# Mutations at the interface between a nanobody and a DUF1292 protein

Target, a DUF1292 domain-containing protein from Desulfobacterales: MELDQTMEAYGFKISSSCSGFEWYVKEVEYKGNDAFVTITADDELHLPESVDEPVVVNITDHNSGNELETPQRFESLKSYLDTLNPPS

Starting nanobody (VHH): QVQLQESGGGSVQAGGSLRLSCVASGSSEKPIVMDWYRQAPGKQRELVAGINKRGRALYGDFVKGRFTISRDNAKNTVYLQMDSLKPEDTAVYYCAAPFFGEDGYAYDYWGHGTQVTVSS

Computed backbone of the complex, before any changes:
Amino acid sequence: MELDQTMEAYGFKISSSCSGFEWYVKEVEYKGNDAFVTITADDELHLPESVDEPVVVNITDHNSGNELETPQRFESLKSYLDTLNPPS
Amino acid sequence: QVQLQESGGGSVQAGGSLRLSCVASGSSEKPIVMDWYRQAPGKQRELVAGINKRGRALYGDFVKGRFTISRDNAKNTVYLQMDSLKPEDTAVYYCAAPFFGEDGYAYDYWGHGTQVTVSS
């Protein structure tokens, strides 16, 4: 199963900068605010390459871009996805 | 409307230093990454450095520790400290950053550029 297709099923899109930063991103509502969830590999620079890879998850305010929580590290992308509603 | 404005360019002799600044305005959004690029006459635009909101930085291979990128999230400003400048660093330096649209995609915005000239 291709990782990008799995992430798309959970509602994530790939985004990147020309400088080489890459992340998965999903728009969510968080504590009453529009927000973005972003996911990177442990280095906070690139996409994870598999569901078994450790990840850092950020939640930022849609309007300000401020981090709404301290970034959270999950031992694997799969462990993070398991906290979400499964795709229907 | 999002606008990026560079400043701090100018002329300096080889071995000198310059500090570039770029401020983002027209939105309260703090972009997830802010970047510096450069373009010399007759050359392709190339990455100098990028920095995310947590301070993780990427540098172009040619930088080799001579430049340092930093950012002030409260001021929506990115900086480029350029030390040990060489004539081959002569270029127009551009600031760039993605801002999210309503569709959840990031769209790239670019400044007008600031000229850096290093004479021997």
């Amino acid at each position: 199963m291709e990782l990008d297709q799995t992430m798309e099923a959970y509602g994530f899109k790939i985004s990147s900068s020309c400088s080489g930063f890459e992340w998965y991103v999903k728009e969510v509502e968080y504590k009453g605010n529009d927000a973005f969830v972003t996911i990177t590999a442990d280095d906070e620079l690139h996409l994870p390459e598999s569901v078994d890879e450790p990840v850092v998850v950020n939640i930022t305010d849609h309007n300000s871009g401020n981090e709404l929580e301290t970034p959270q590290r999950f031992e694997s992308l799969k462990s993070y996805l398991d906290t979400l509603n499964p795709p229907s | 409307q999002v606008q990026l404005q560079e400043s701090g360019g100018g002329s300096v002799q080889a071995g000198g230093s310059l500090r570039l600044s770029c401020v983002a305005s027209g939105s309260s959004e703090k972009p997830i990454v802010m970047d510096w690029y450069r373009q010399a006459p007759g050359k392709q635009r190339e990455l100098v450095a990028g920095i995310n909101k947590r301070g993780r930085a990427l540098y172009g291979d040619f930088v080799k520790g001579r430049f340092t990128i930093s950012r002030d999230n409260a001021k929506n400003t990115v900086y480029l400290q350029m030390d040990s400048l060489k004539p081959e660093d002569t270029a127009v330096y551009y600031c760039a950053a993605p801002f999210f649209g309503e569709d959840g995609y990031a769209y790239d915005y670019w400044g007008h550029g600031t000229q850096v000239t290093v004479s021997s």

The site combined target strand residues, including the aromatic F21, W23 and F36, with loops bearing S19, E44, L45 and the stretch from H62 to E67. In the starting design, the binder's CDR1 ran from target N63 to S19, its CDR2 faced target F21 and E44, and its CDR3 reached target F36. Residues are numbered sequentially along each chain, without an antibody numbering scheme.

All structures and binding changes were computed, and none was measured. A script chose the mutations, and each mutant was built on the running best and compared with it.

## S28N

Binder S28, in CDR1, hydrogen-bonded to the backbone of target N63. Replacing it with asparagine left predicted binding about the same, and the starting design remained the running best. The asparagine only grazed target S64 and N66, suggesting that the original hydrogen bond contributed little.

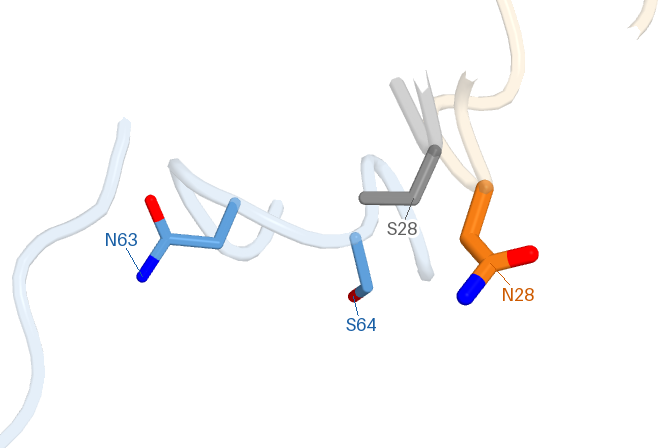
S28N beside target N63 and S64, with the old side chain in gray, the new one in orange and target residues in blue. The close-ups each come from a single predicted structure, whose polar contacts are dashed; the description keeps to bonds found in a majority of the models.

## S28F

The same serine, with its bond to target N63, was next changed to phenylalanine. Predicted affinity was essentially unchanged, and the mutation was not kept. The ring rested against target N63, so the position appeared to accept polar and aromatic side chains alike.

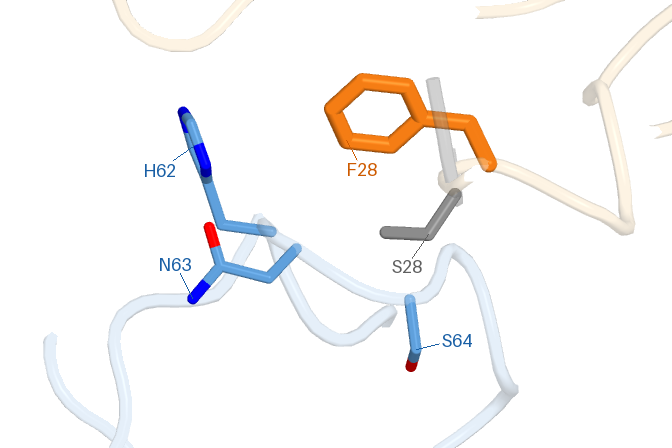
S28F with target H62, N63 and S64.

## I32A

Binder I32, a branched CDR1 residue lying against target W23, was shortened to alanine. Predicted binding was stronger, and this mutant became the running best. Alanine still touched W23. Elsewhere, binder R56 settled against target E44 and L45, while binder Y37 lost its contacts with target C18 and S19. The smaller side chain may have let the nanobody sit more favorably against the E44 loop.

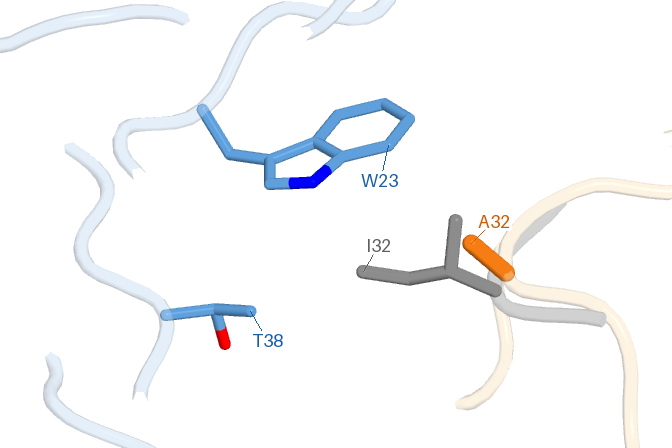
I32A with target W23 and T38.

## D35Y

In CDR1, binder D35 hydrogen-bonded to target S19 before it was replaced with tyrosine. Predicted affinity decreased, so aspartate stayed. The tyrosine lay against target S17, which binder V33 no longer touched. New contacts elsewhere, including binder Y37 with target C18 and binder F100 with target V25, apparently did not make up for the lost bond to S19.

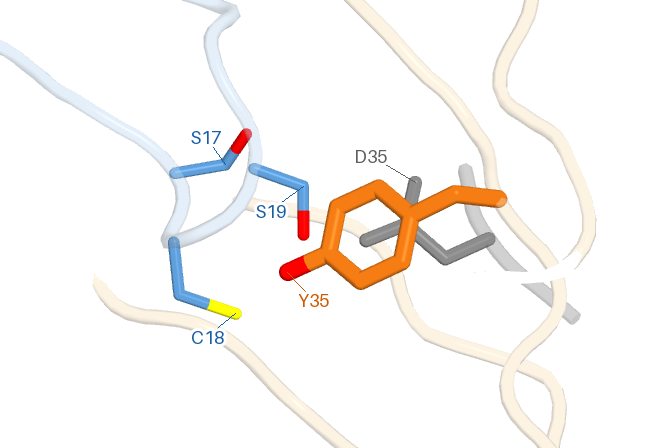
D35Y near target S17, C18 and S19.

## E29N, N52L and L58N

This mutant combined E29N in CDR1 with N52L and L58N in CDR2. Binder E29 had touched target S64, binder N52 had met target F21 and hydrogen-bonded to the E44 backbone, and binder L58 had covered target G20, F21 and L45. Predicted binding was far weaker, and the mutant was discarded.

The nanobody could not be placed reliably on the target. Losing a hydrogen-bonding amide at 52 and a hydrophobic side chain at 58 may both have mattered, but the mutations' effects could not be separated.

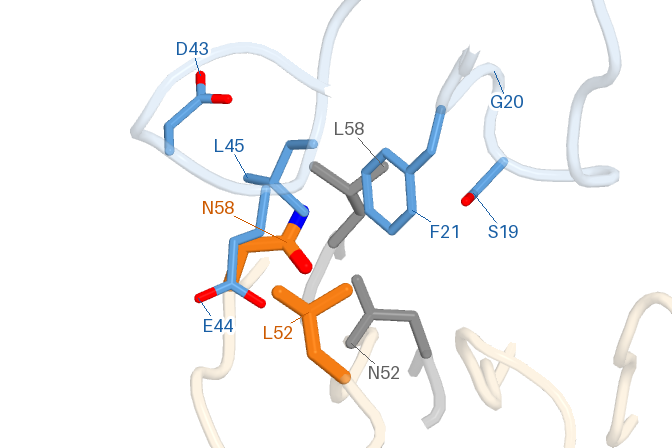
N52L and L58N among target S19, G20, F21, D43, E44 and L45.

## E29Q

Binder E29, still in contact with target S64, was changed to glutamine, which has a similar length but no charge. The mutation was predicted to strengthen binding and was carried forward. Glutamine only brushed target N63 and S64, so direct contacts did not explain the gain. Removing a negative charge near an acidic target may have helped.

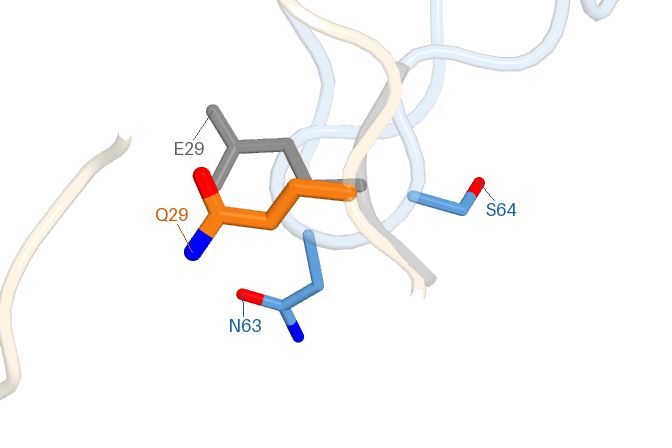
E29Q next to target N63 and S64.

## K30I, F100M and A106L

K30I in CDR1 came together with F100M and A106L in CDR3. Binder K30 had made a backbone-to-backbone hydrogen bond with target S64, touched G65 and N66, and hydrogen-bonded to N66. Binder F100 had leaned on target F36, whereas binder A106 had no consistent partner. Predicted affinity increased, and all three mutations entered the running best.

Binder I30 retained the backbone bond, M100 reached target H62 as well as F36, and L106 made no lasting contact. Flexible methionine may have fitted this surface better than a rigid ring, although no mutation could be credited individually.

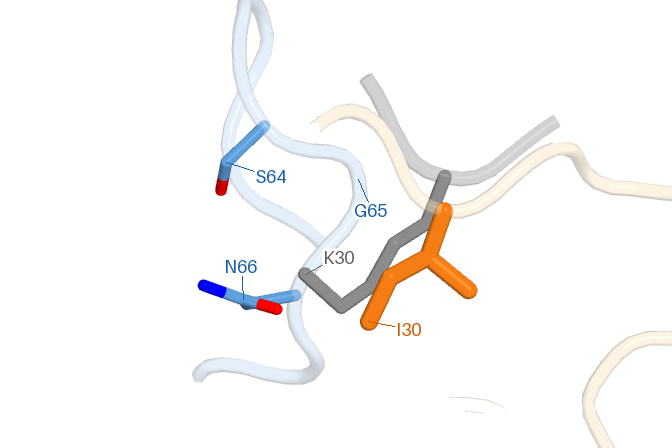
K30I alongside target S64, G65 and N66.

## Q29S, A32I and M100F

Here Q29S was combined with A32I and M100F, both returns to starting residues. Binder Q29 had lightly touched target N63 and S64, binder A32 had grazed target W23, and binder M100 had contacted target F36 and H62. Predicted affinity was far lower, and the running best stood.

Binder S29 formed a backbone hydrogen bond with target N63, I32 pressed on target W23, and F100 met only target F36. Binder S28 also bonded to the N63 backbone, but I30 lost its bond to target S64 and R56 left target L45. CDR1 may have adopted a less favorable alignment, though the responsible mutation was not isolated.

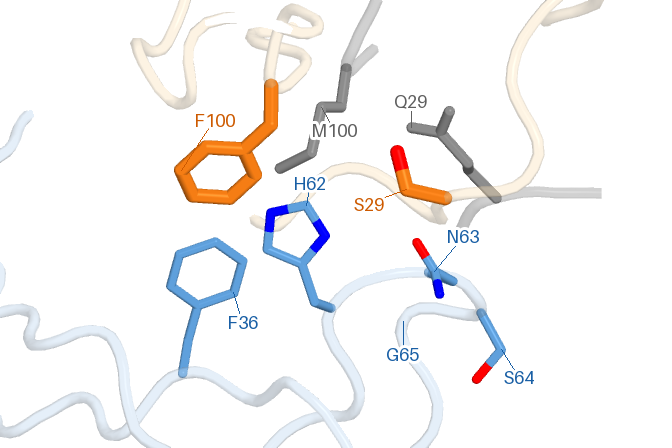
M100F and Q29S with target F36, H62, N63, S64 and G65.

## I30L

Binder I30, whose backbone bonded to that of target S64, was exchanged for its isomer leucine. There was no appreciable change in predicted binding, and isoleucine was retained. Leucine made the same bond, consistent with a main-chain interaction indifferent to where the side chain branched.

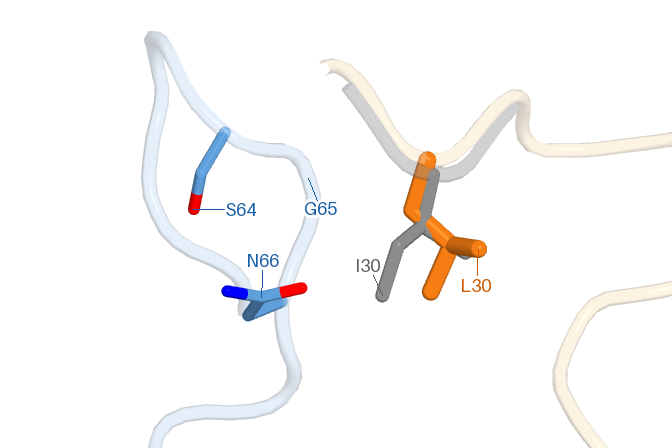
I30L alongside target S64, G65 and N66.

## N52S

Serine replaced binder N52, the CDR2 residue that lay against target F21 and hydrogen-bonded to the E44 backbone. The mutation was predicted to weaken binding greatly and was dropped. Serine scarcely reached target E44 and L45, and the nanobody shifted, breaking the bond between binder I30 and target S64. Although polar, serine was probably too short to span F21 and the E44 backbone.

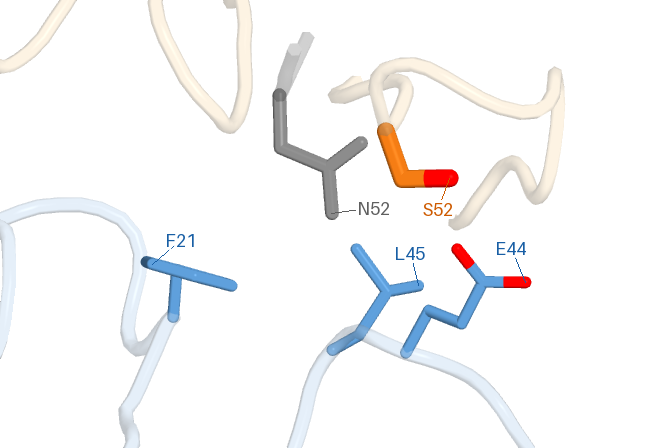
N52S with target F21, E44 and L45.

## G50H

Binder G50, in CDR2, made only glancing contact with target S19 and F21. With histidine in its place, predicted binding was much weaker, so glycine remained. No dependable bound arrangement emerged. One plausible reading is that the interface left no room for a ring at this position.

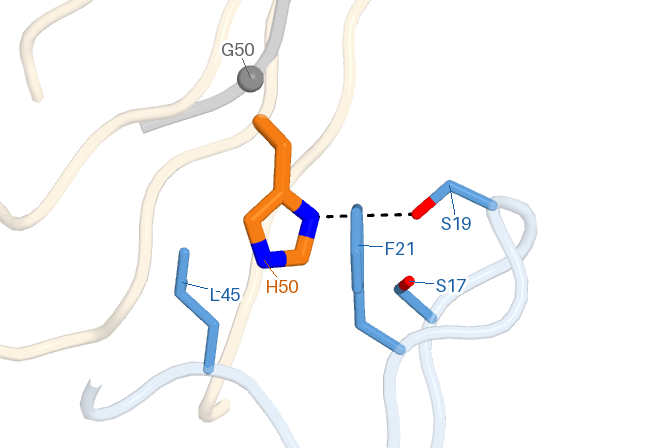
G50H among target S17, S19, F21 and L45.

## D35G

Mutation to glycine removed the side chain of binder D35, the hydrogen-bond partner of target S19. Predicted affinity decreased sharply, and the mutant was set aside. Glycine made no persistent contact and the nanobody moved, with its framework residue L47 passing from target S19 to F21 and I30 losing its bond to target S64. Both glycine and tyrosine forfeited the aspartate's bond to S19, which suggested that it was a valuable polar anchor.

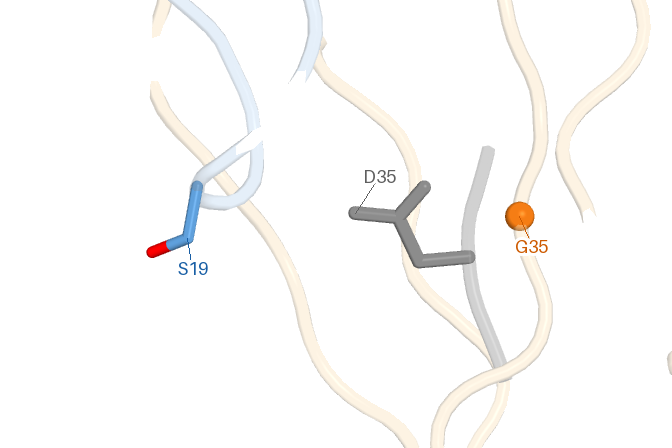
D35G beside target S19.

## R56D

Binder R56, in CDR2, formed a salt bridge with target E44 and lay along E44 and L45. Reversing its charge with aspartate made predicted binding far weaker, and arginine was kept. The complex could not be modelled with confidence. The likely cause was the replacement of a long, positive partner for E44 with a short carboxylate that would repel it.

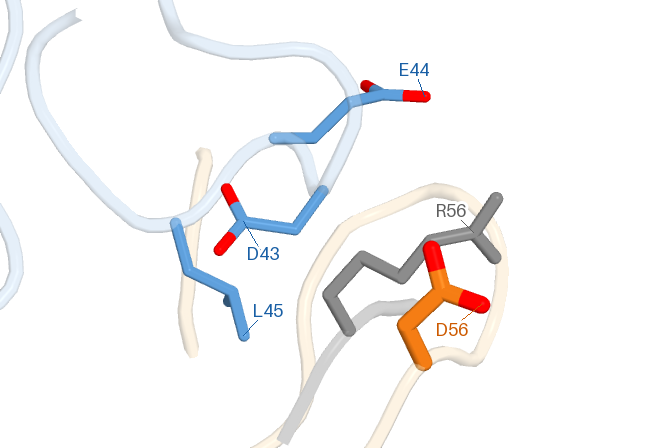
R56D near target D43, E44 and L45.

## R54D

The nearby binder R54, which formed salt bridges with target E44 and E67 and rested on P71, was also changed to aspartate. Predicted affinity was much lower, leaving the running best unchanged. The nanobody's placement was too uncertain to assign contacts, but a negative charge between two target glutamates would be expected to turn attraction into repulsion.

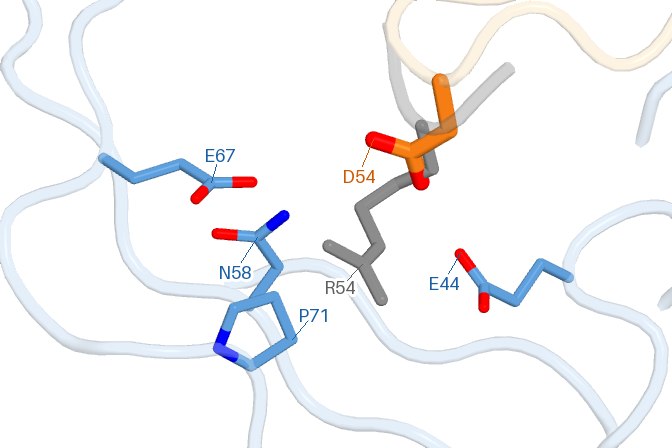
R54D among target E44, N58, E67 and P71.

## N52E

Glutamate was substituted for binder N52, which contacted target F21 and the E44 backbone. This was predicted to weaken binding severely and was not carried forward. The glutamate touched target L45 but brought its negative charge close to E44, and in the shifted complex binder I30 and K53 lost their bonds to target S64 and G65, respectively. Together with N52S, this suggested a need for asparagine's particular reach and neutral amide.

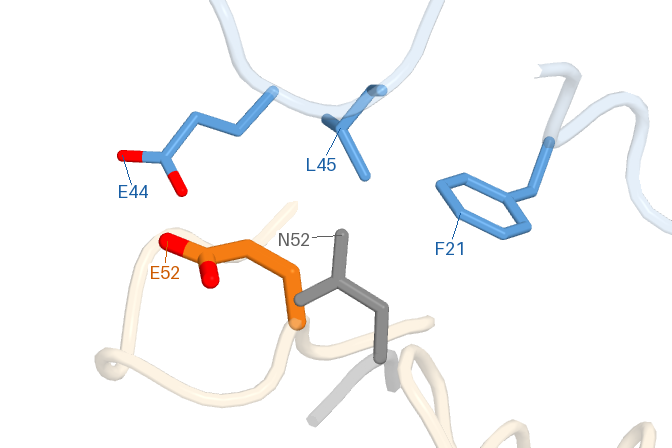
N52E with target F21, E44 and L45.

## Q29N

Binder Q29, in light contact with target N63 and S64, was shortened to asparagine. Predicted binding was weaker, so glutamine stayed. Asparagine sat more firmly against S64, as glutamate once had, so closer contact brought no evident benefit. The position seemed to favor glutamine's combination of length and neutrality, for reasons the contacts did not reveal.

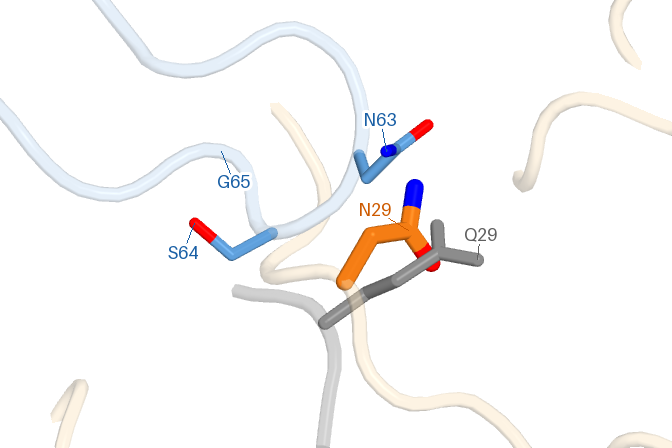
Q29N next to target N63, S64 and G65.

## K53S

Binder K53, in CDR2, hydrogen-bonded to the backbone of target G65 and was mutated to serine. Predicted affinity was higher, and the mutant became the running best. Serine had no stable contact with the target, while binder I30 now lay against G65. The lysine's bond may have been worth less than the cost of immobilizing and partly desolvating a long, charged side chain.

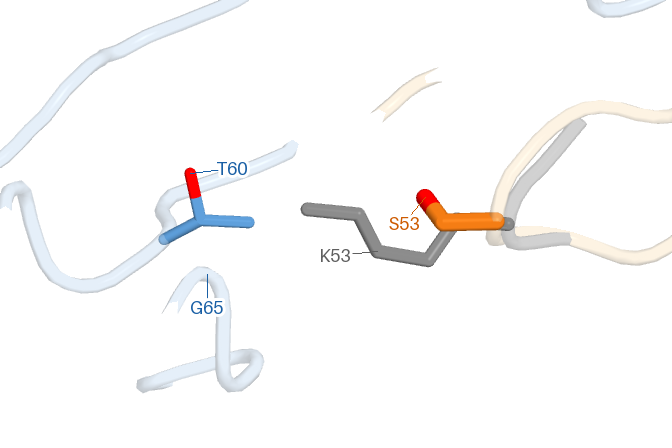
K53S with target T60 and G65.

## The final design: E29Q, K30I, I32A, K53S, F100M and A106L

The best design overall had this sequence: QVQLQESGGGSVQAGGSLRLSCVASGSSQIPAVMDWYRQAPGKQRELVAGINSRGRALYGDFVKGRFTISRDNAKNTVYLQMDSLKPEDTAVYYCAAPFMGEDGYLYDYWGHGTQVTVSS

Its predicted binding was far stronger than that of the starting nanobody, and its interface was modelled with confidence.

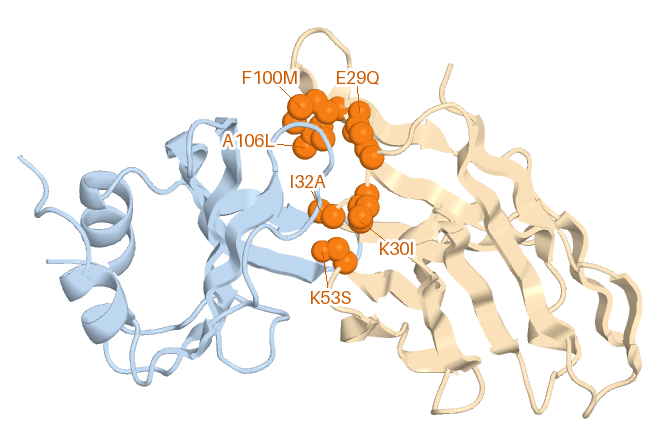
The whole final complex, with the target in pale blue, the binder in pale orange and the side chains that differ from the start as orange spheres.

## What this target wants from a binder

The predictions favored a CDR2 that complemented the target's acidic residues, with binder R54 bridging target E44 and E67 and binder R56 also pairing with E44. They favored asparagine at binder position 52, between target F21 and the E44 backbone, glycine at 50, and aspartate at 35 to bond with target S19. Binder V33, L47 and L58 supplied nonpolar contact around target S19, F21, W23 and L45, although none was mutated alone.

Around this core, the predictions preferred a small alanine at binder position 32 against target W23, glutamine at 29, and serine over lysine at 53, so positive charge was not useful throughout CDR2. Position 30 held its backbone bond to target S64 with either isoleucine or leucine, and position 28 was tolerant. Methionine at 100, against target F36 and H62, was favored only as part of a combination.

The changes to avoid, because they lowered predicted affinity, were negative charge near target E44, a bulky residue at binder position 50, shortening glutamine to asparagine at 29, and replacements at 35 or 52 that gave up the hydrogen bonds to target S19 and the E44 backbone.